Mutating a minibinder against a sigma-70 region 4 domain protein

The site posed a problem of mixed chemistry: a loop bearing tryptophan, proline and leucine lay among helices that offered both nonpolar surface and positive charge. A binder had to cover the greasy side chains without leaving polar groups buried and unpaired. The target was an RNA polymerase sigma-70 region 4 domain-containing protein from the FCB group of bacteria. All structures and binding effects described here were computed, and none was observed in an experiment.

Target sequence: MGKELTDTERAIIQQVILDRWNPLRLNKKIASHFGLTINQVRHIRSKSAFQTEYKRQLAIYQQGCSH

Starting binder, 94 residues: SSRELMRRVDEAAERLERAYDNGDPDWEKYADRQLALMRRLIKRLGLEKYGDKHLAEIQAEANGISDPSERAVVFASELFSVGMRPVLAKALAQ

The two are predicted to dock like this:
């Protein structure tokens, strides 16, 4: 009932986390890697389910980088 | 701490992305702030040497960019991405 994200969208979350510090090129790199348009990437990233899961995963990775 | 500094870098990146996408005339100030924070984090984590190793790849990403501020952000971002890849790969595997 609560599953909103496709496998591709979950993979996009991981790629955003990897490339998030290059924000001027982020959507372009994601679009190229996944065969999407930049607008499709913007739409996916704007979804509430995407943002909720992204923030959850990002917090984990921020903690893992505290060495 | 490195975790707090990384949080600041993440916040600065989000602010820069919003400013750039919205055509904010002050986007270069956001770019300058993110660049400064990324350089501090790169130094704290000892990642400077990856820039030398991967310079040609990083410069290829930057070579088509005429705006100096945009080029500087892209250069620092690629340097950091290359240097942090093993750490991020470990975190993403969980």
């Amino acid at each position: 009932m609560g599953k909103e994200l496709t496998d591709t969208e979950r993979a996009i979350i991981q790629q955003v986390i990897l490339d998030r510090w290059n924000p001027l090129r982020l959507n372009k790199k994601i679009a190229s890697h996944f065969g999407l348009t930049i607008n499709q990437v913007r739409h996916i990233r704007s979804k509430s389910a995407f943002q909720t899961e992204y923030k959850r995963q990002l917090a984990i990775y921020q903690q893992g980088c505290s060495h | 701490s490195s975790r707090e500094l990384m949080r600041r870098v993440d916040e600065a990146a989000e602010r820069l992305e919003r400013a750039y996408d919205n055509g904010d005339p002050d986007w270069e100030k956001y770019a300058d702030r993110q660049l400064a924070l990324m350089r501090r984090l790169i130094k704290r984590l000892g990642l400077e040497k990856y820039g030398d190793k991967h310079l040609a790849e990083i410069q290829a990403e930057a070579n088509g960019i005429s705006d100096p501020s945009e080029r500087a952000v892209v250069f620092a971002s690629e340097l950091f991405s290359v240097g942090m890849r093993p750490v991020l790969a470990k975190a993403l595997a969980q």

The starting binder met the target mainly through helices 1 and 4, with help from helix 2. Each mutant was made from and compared with the baseline, the best design up to that point. Mutations always refer to the binder.

1. D10N+E70M sent computed binding sharply down, and no reliable complex was predicted. In helix 1, D10 had formed a salt bridge with target R20 and hydrogen bonds to target W21 and Q62; in helix 4, E70 had rested on target L24. Removing both negative charges may have weakened attraction to this basic site, but the two effects could not be separated.

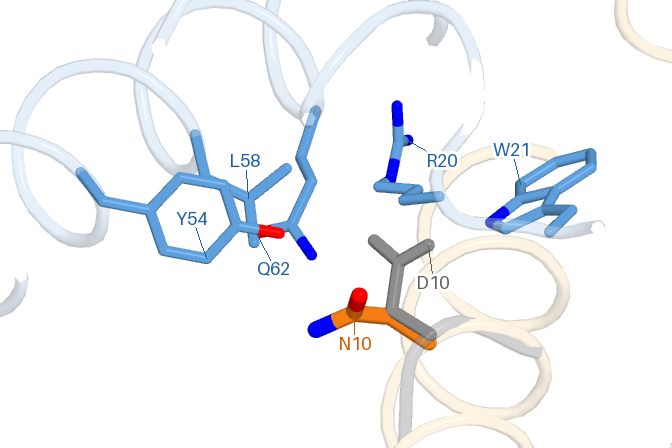
D10N laid onto the earlier design's pose near target R20, W21 and Q62, with the old side chain gray, the new one orange and target residues blue. In every panel, a dashed line is a polar contact in that particular model; the text follows the consensus of the predictions, so the two can differ.

2. With A13D+F80W, computed binding fell steeply and the binder's placement became uncertain. A13 in helix 1 had grazed target R20, W21 and P23, while F80 in helix 4 had packed against W21. A charge beside those rings or a bulkier aromatic could each have disturbed the fit.

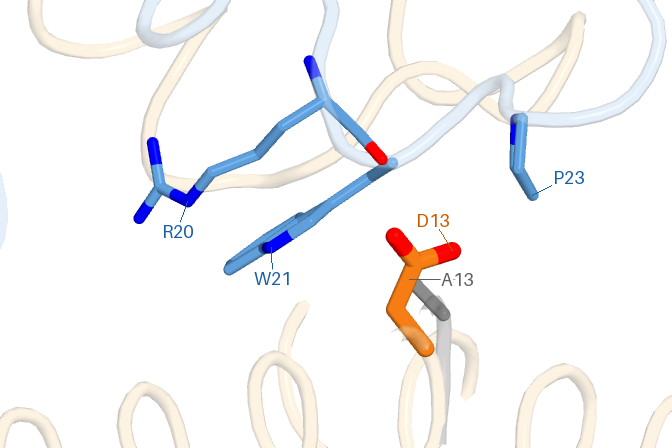
A13D laid onto the earlier pose, with target R20, W21 and P23.

3. S2D left computed binding about level. S2, at the start of helix 1, had only brushed target C65, and the aspartate found no lasting partner. Binder R3 and M84 lost their packing on target S66 and C65, respectively, at little apparent cost.

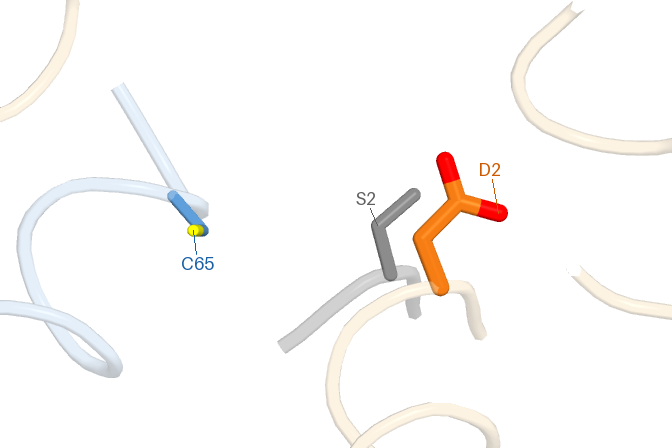
S2D beside target C65.

4. A91Y raised computed binding and became the baseline. The alanine in helix 4 had scarcely reached target Y61, whereas the tyrosine packed on Y61 and G64 and hydrogen-bonded to the G64 backbone. A long aromatic with a polar tip seemed to suit this end of the target helix. Binder R3, R7 and W27 also gained contacts, though R3 left target S66 and M84 left target C65.

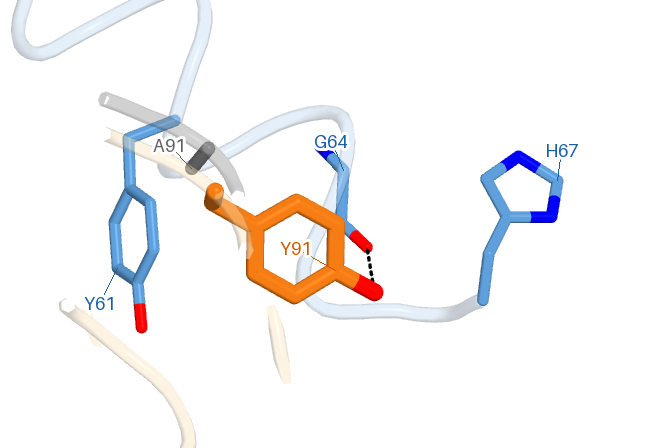
A91Y with target Y61, G64 and H67.

5. L92I made no real difference to computed binding and was not kept. The helix 4 side chain moved from target L18 to Y61, apparently trading one nonpolar contact for a comparable one.

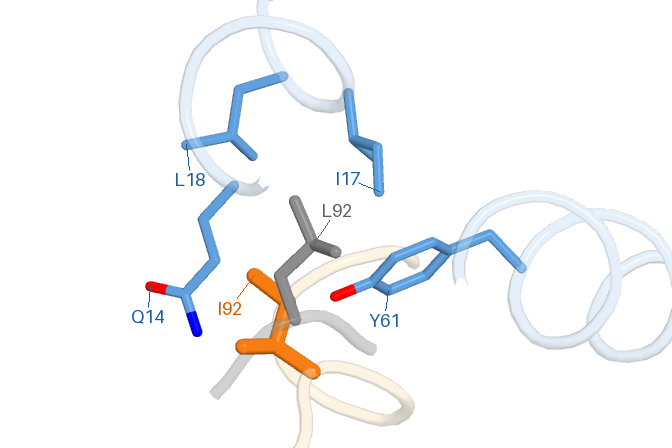
L92I with target I17, L18 and Y61.

6. S2D, now on the baseline containing Y91, lowered computed binding. The aspartate merely skimmed target C65 and S66, and binder L92 lost its packing on target L18. The local contacts did not explain why the outcome differed from mutant 3.

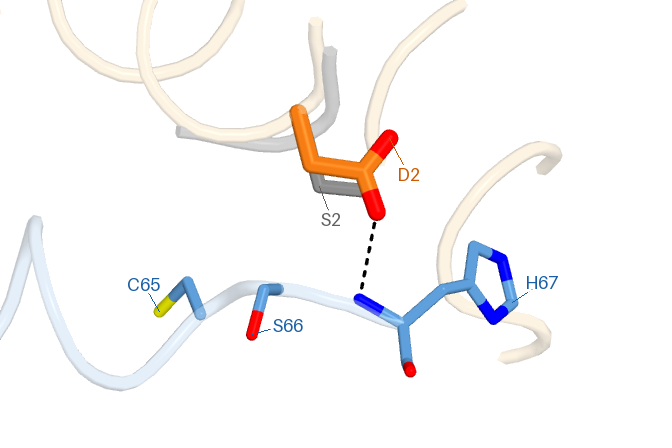
S2D with target C65, S66 and H67.

7. Computed binding dropped sharply for S2A+E17P, which gave no trustworthy docked structure. S2 had been marginal, but E17 had packed on target P23 and paired with target R45. Proline removed that charge and may have distorted helix 1, making it the likelier cause, though it was not tested alone.

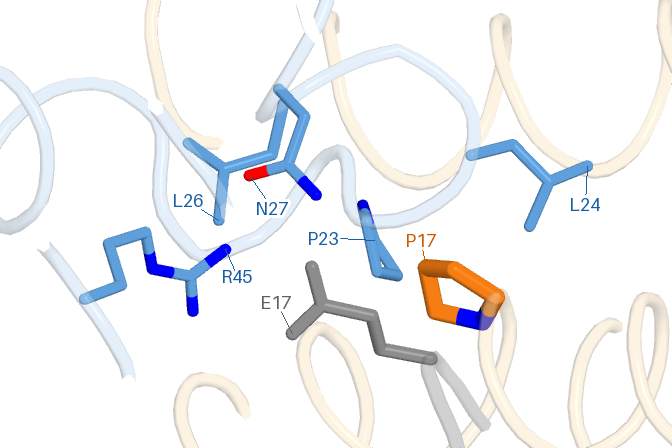
E17P laid onto the earlier pose, with target P23, L24 and R45.

8. M6F+Y91A brought computed binding down. In helix 1, F6 kept the methionine's contacts with target W21 and C65 but lost Q62, as did binder R3 and R7. A91 still touched target G64 but gave up the hydrogen bond and the packing on Y61. Undoing the gain of mutant 4 plausibly contributed, so the effect of phenylalanine stayed unclear.

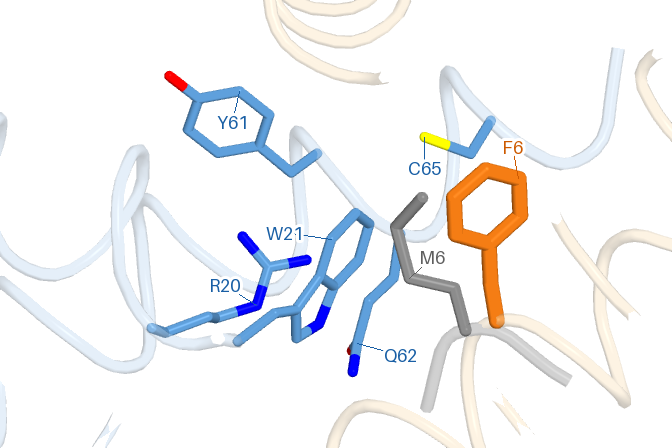
M6F with target W21, Q62 and C65.

9. After I65Y+S77T, computed binding held steady, and the baseline stayed. Loop residue 65 packed on target R25 as either isoleucine or tyrosine. In helix 4, T77 retained the serine's packing on target N22 and added a hydrogen bond to it, while binder R3 lost one to the target Q63 backbone. The gains and losses may have cancelled.

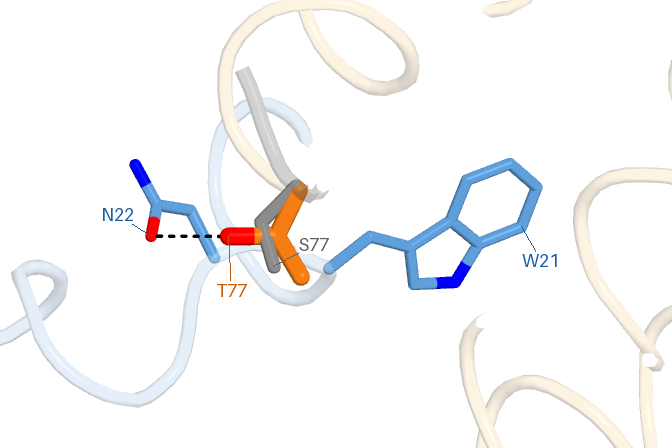
S77T with target W21 and N22.

10. Y20N+Q34D drove computed binding far down, leaving no dependable model of the complex. Y20 in helix 1 had covered target L24, and Q34 in helix 2 had packed on target P23 and hydrogen-bonded to the W21 backbone. Both replacements were shorter and strongly polar, probably a poor match for this greasy loop.

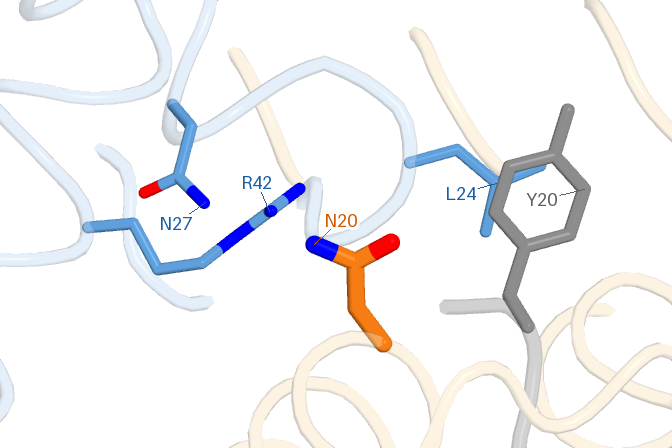
Y20N laid onto the earlier pose, with target L24, N27 and R42.

11. Computed binding went up with Q34W+A72R, and both mutations entered the baseline. W34 gave up the glutamine's backbone hydrogen bond but packed on target W21 as well as P23. Position 72 in helix 4 had no stable target contact before or after. Ring packing was thus the more direct explanation, although it was not isolated, and binder D21 also gained a salt bridge with target R42.

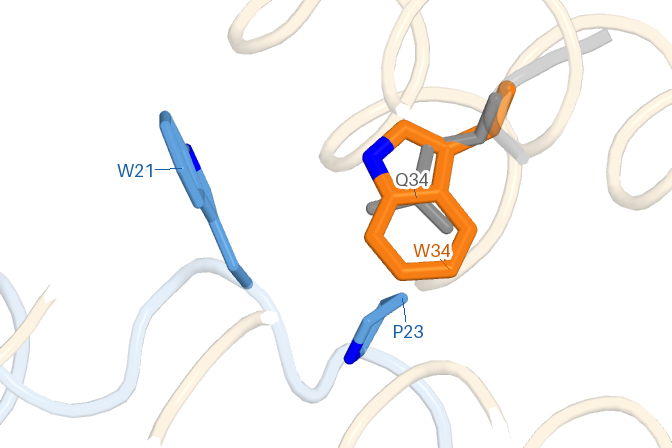
Q34W with target W21 and P23.

12. R3H+V9L reduced computed binding. In helix 1, H3 added target Q62 to the arginine's contact with Q63, and L9 packed on target W21 as valine had. Binder F80 gained contact with W21 while M38 lost it. The larger leucine may have rearranged that pocket, but the contacts gave no clear cause.

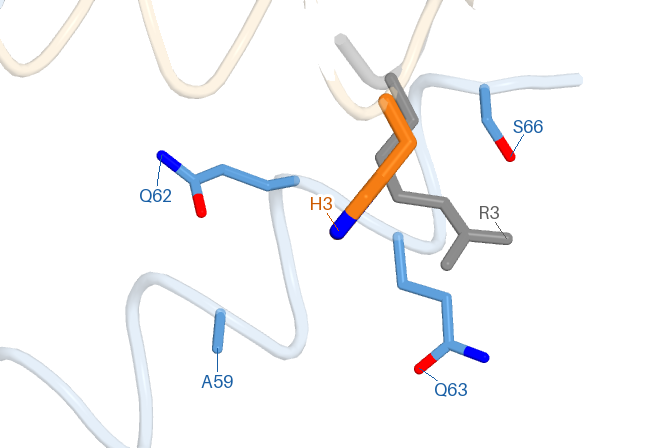
R3H with target Q62, Q63 and S66.

13. For I65V+S77H, computed binding went down by a wide margin. V65 lost the isoleucine's faint touch on target R25. H77 added packing on target W21 and hydrogen bonds to N22 and the W21 backbone, yet binder E78 lost its bond to N22 and V74 came off target L24. Histidine may have crowded a spot where serine and threonine had fitted.

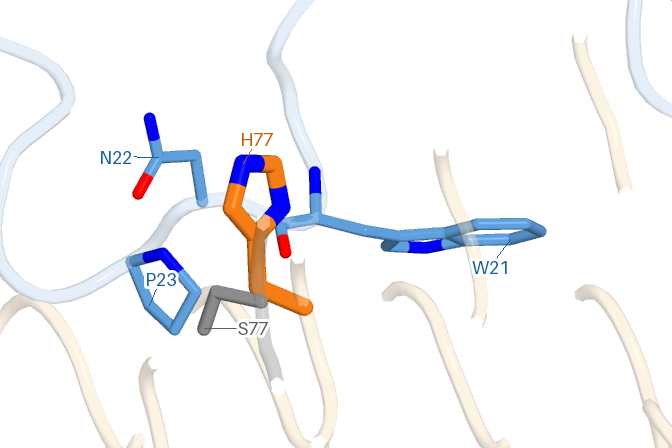
S77H with target W21, N22 and P23.

14. M6D+M84D cut computed binding severely. Both methionines, in helices 1 and 4, had packed on target W21. D6 instead formed a salt bridge with target R20 and a hydrogen bond to Q62, while D84 hydrogen-bonded to target Y61. These polar links evidently could not replace the nonpolar cover on the tryptophan, and binder D10 also lost its hydrogen bond to that residue.

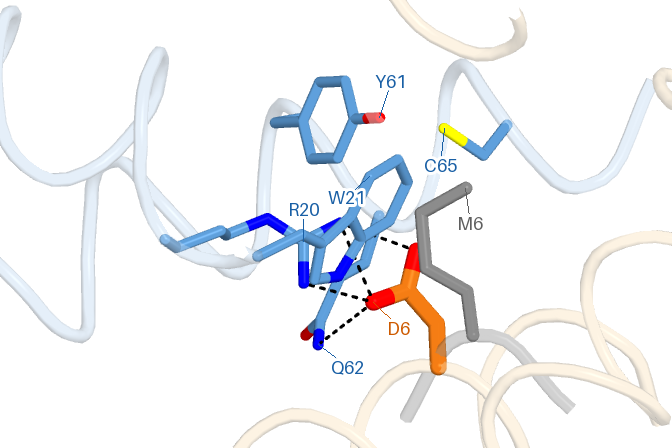
M6D with target R20, W21 and Q62.

15. L55K+P86A moved computed binding up, and this mutant became the baseline. Neither position, in helices 3 and 4 respectively, held a steady target contact before or after. Removing a helical proline may have helped indirectly, but the contacts could not establish that. Binder R3, M6 and L88 gained contacts with target Q63, S66 and C65, respectively, while D10 lost its bond to target W21 and Y91 left target I60.

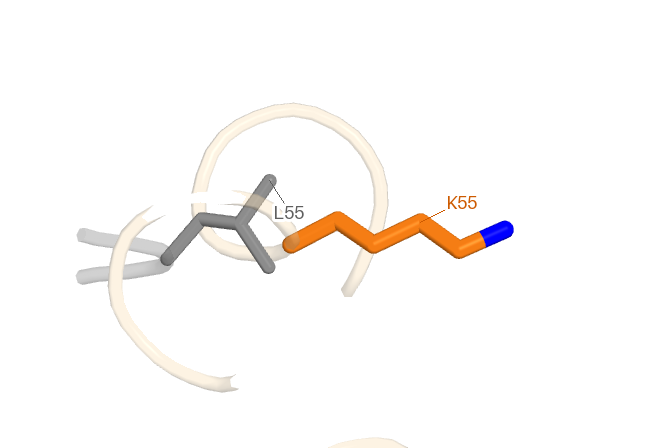
L55K, with no target residue close enough to be drawn.

16. D10Q produced a large fall in computed binding. Glutamine still touched target L58 and hydrogen-bonded to R20, but lost the salt bridge and the bond to target Q62. Binder S2 and R3 also lost contacts. This single mutation suggested that a short, charged side chain was needed here, in line with mutant 1.

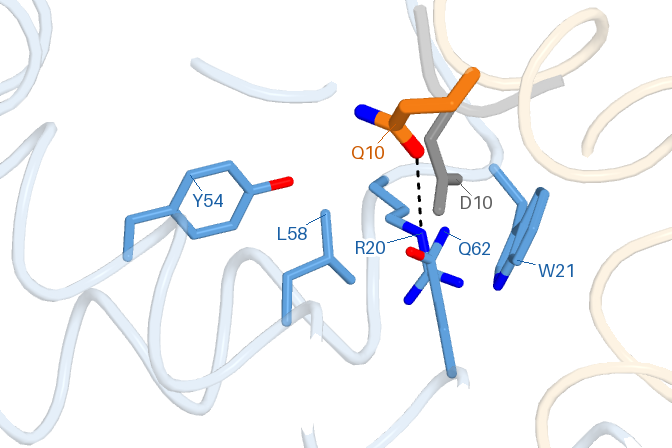
D10Q with target R20, L58 and Q62.

17. Under E17V, computed binding declined. Valine packed on target P23 but could not form the glutamate's salt bridge with target R45. The charge pair appeared to be worth more than the added nonpolar contact.

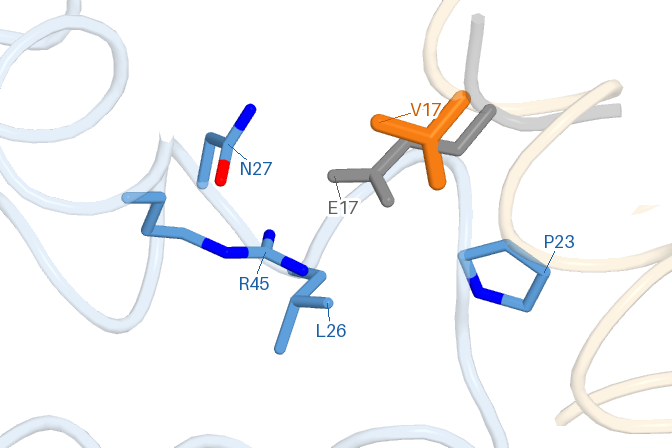
E17V with target P23 and R45.

18. D10Q+L92V took computed binding steeply down. Q10 kept only a hydrogen bond to target R20, while V92 packed on target Y61 as leucine had. Given mutant 16, D10Q was probably sufficient to account for the loss.

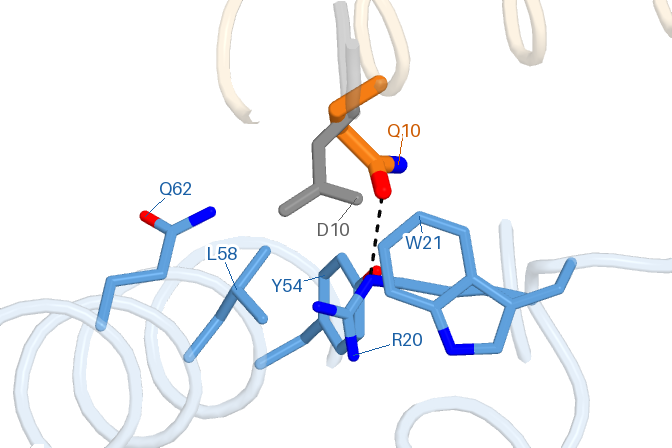
D10Q with target R20, Y54, L58 and Q62.

The best design overall was mutant 15, carrying Q34W+L55K+A72R+P86A+A91Y. Its computed binding was far above that of the start, and its interface was predicted with confidence.

Final binder: SSRELMRRVDEAAERLERAYDNGDPDWEKYADRWLALMRRLIKRLGLEKYGDKHKAEIQAEANGISDPSERRVVFASELFSVGMRAVLAKYLAQ

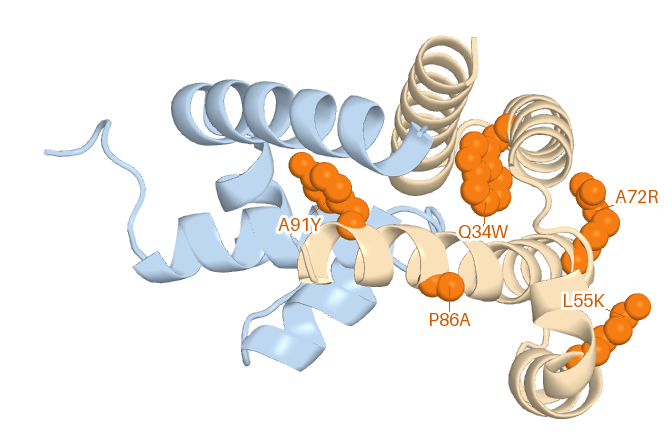
The final complex, with the target pale blue, the binder pale orange and side chains that differ from the start as orange spheres.

The predictions favored nonpolar cover for the target's W21, P23 and L24 loop. Binder M6, W34, M38 and M84 surrounded W21, while L16, Y20, W27, V73 and V74 met L24. Around that patch they favored acidic partners for target arginines, most clearly aspartate at binder position 10 for R20 and glutamate at 17 for R45. Binder D21, E70 and E78 made further salt bridges with target R42, R25 and K29. At position 91, the preference was for tyrosine reaching target Y61 and G64, and position 77 accommodated a small hydroxyl side chain beside target N22.

The predictions argued against neutralizing D10 or E17 and, less certainly because those mutations came in pairs, against aspartates around the target's tryptophan, bulk at position 77 and proline within helix 1. New hydrogen bonds did not raise computed binding in mutants where existing packing or charge pairs were lost.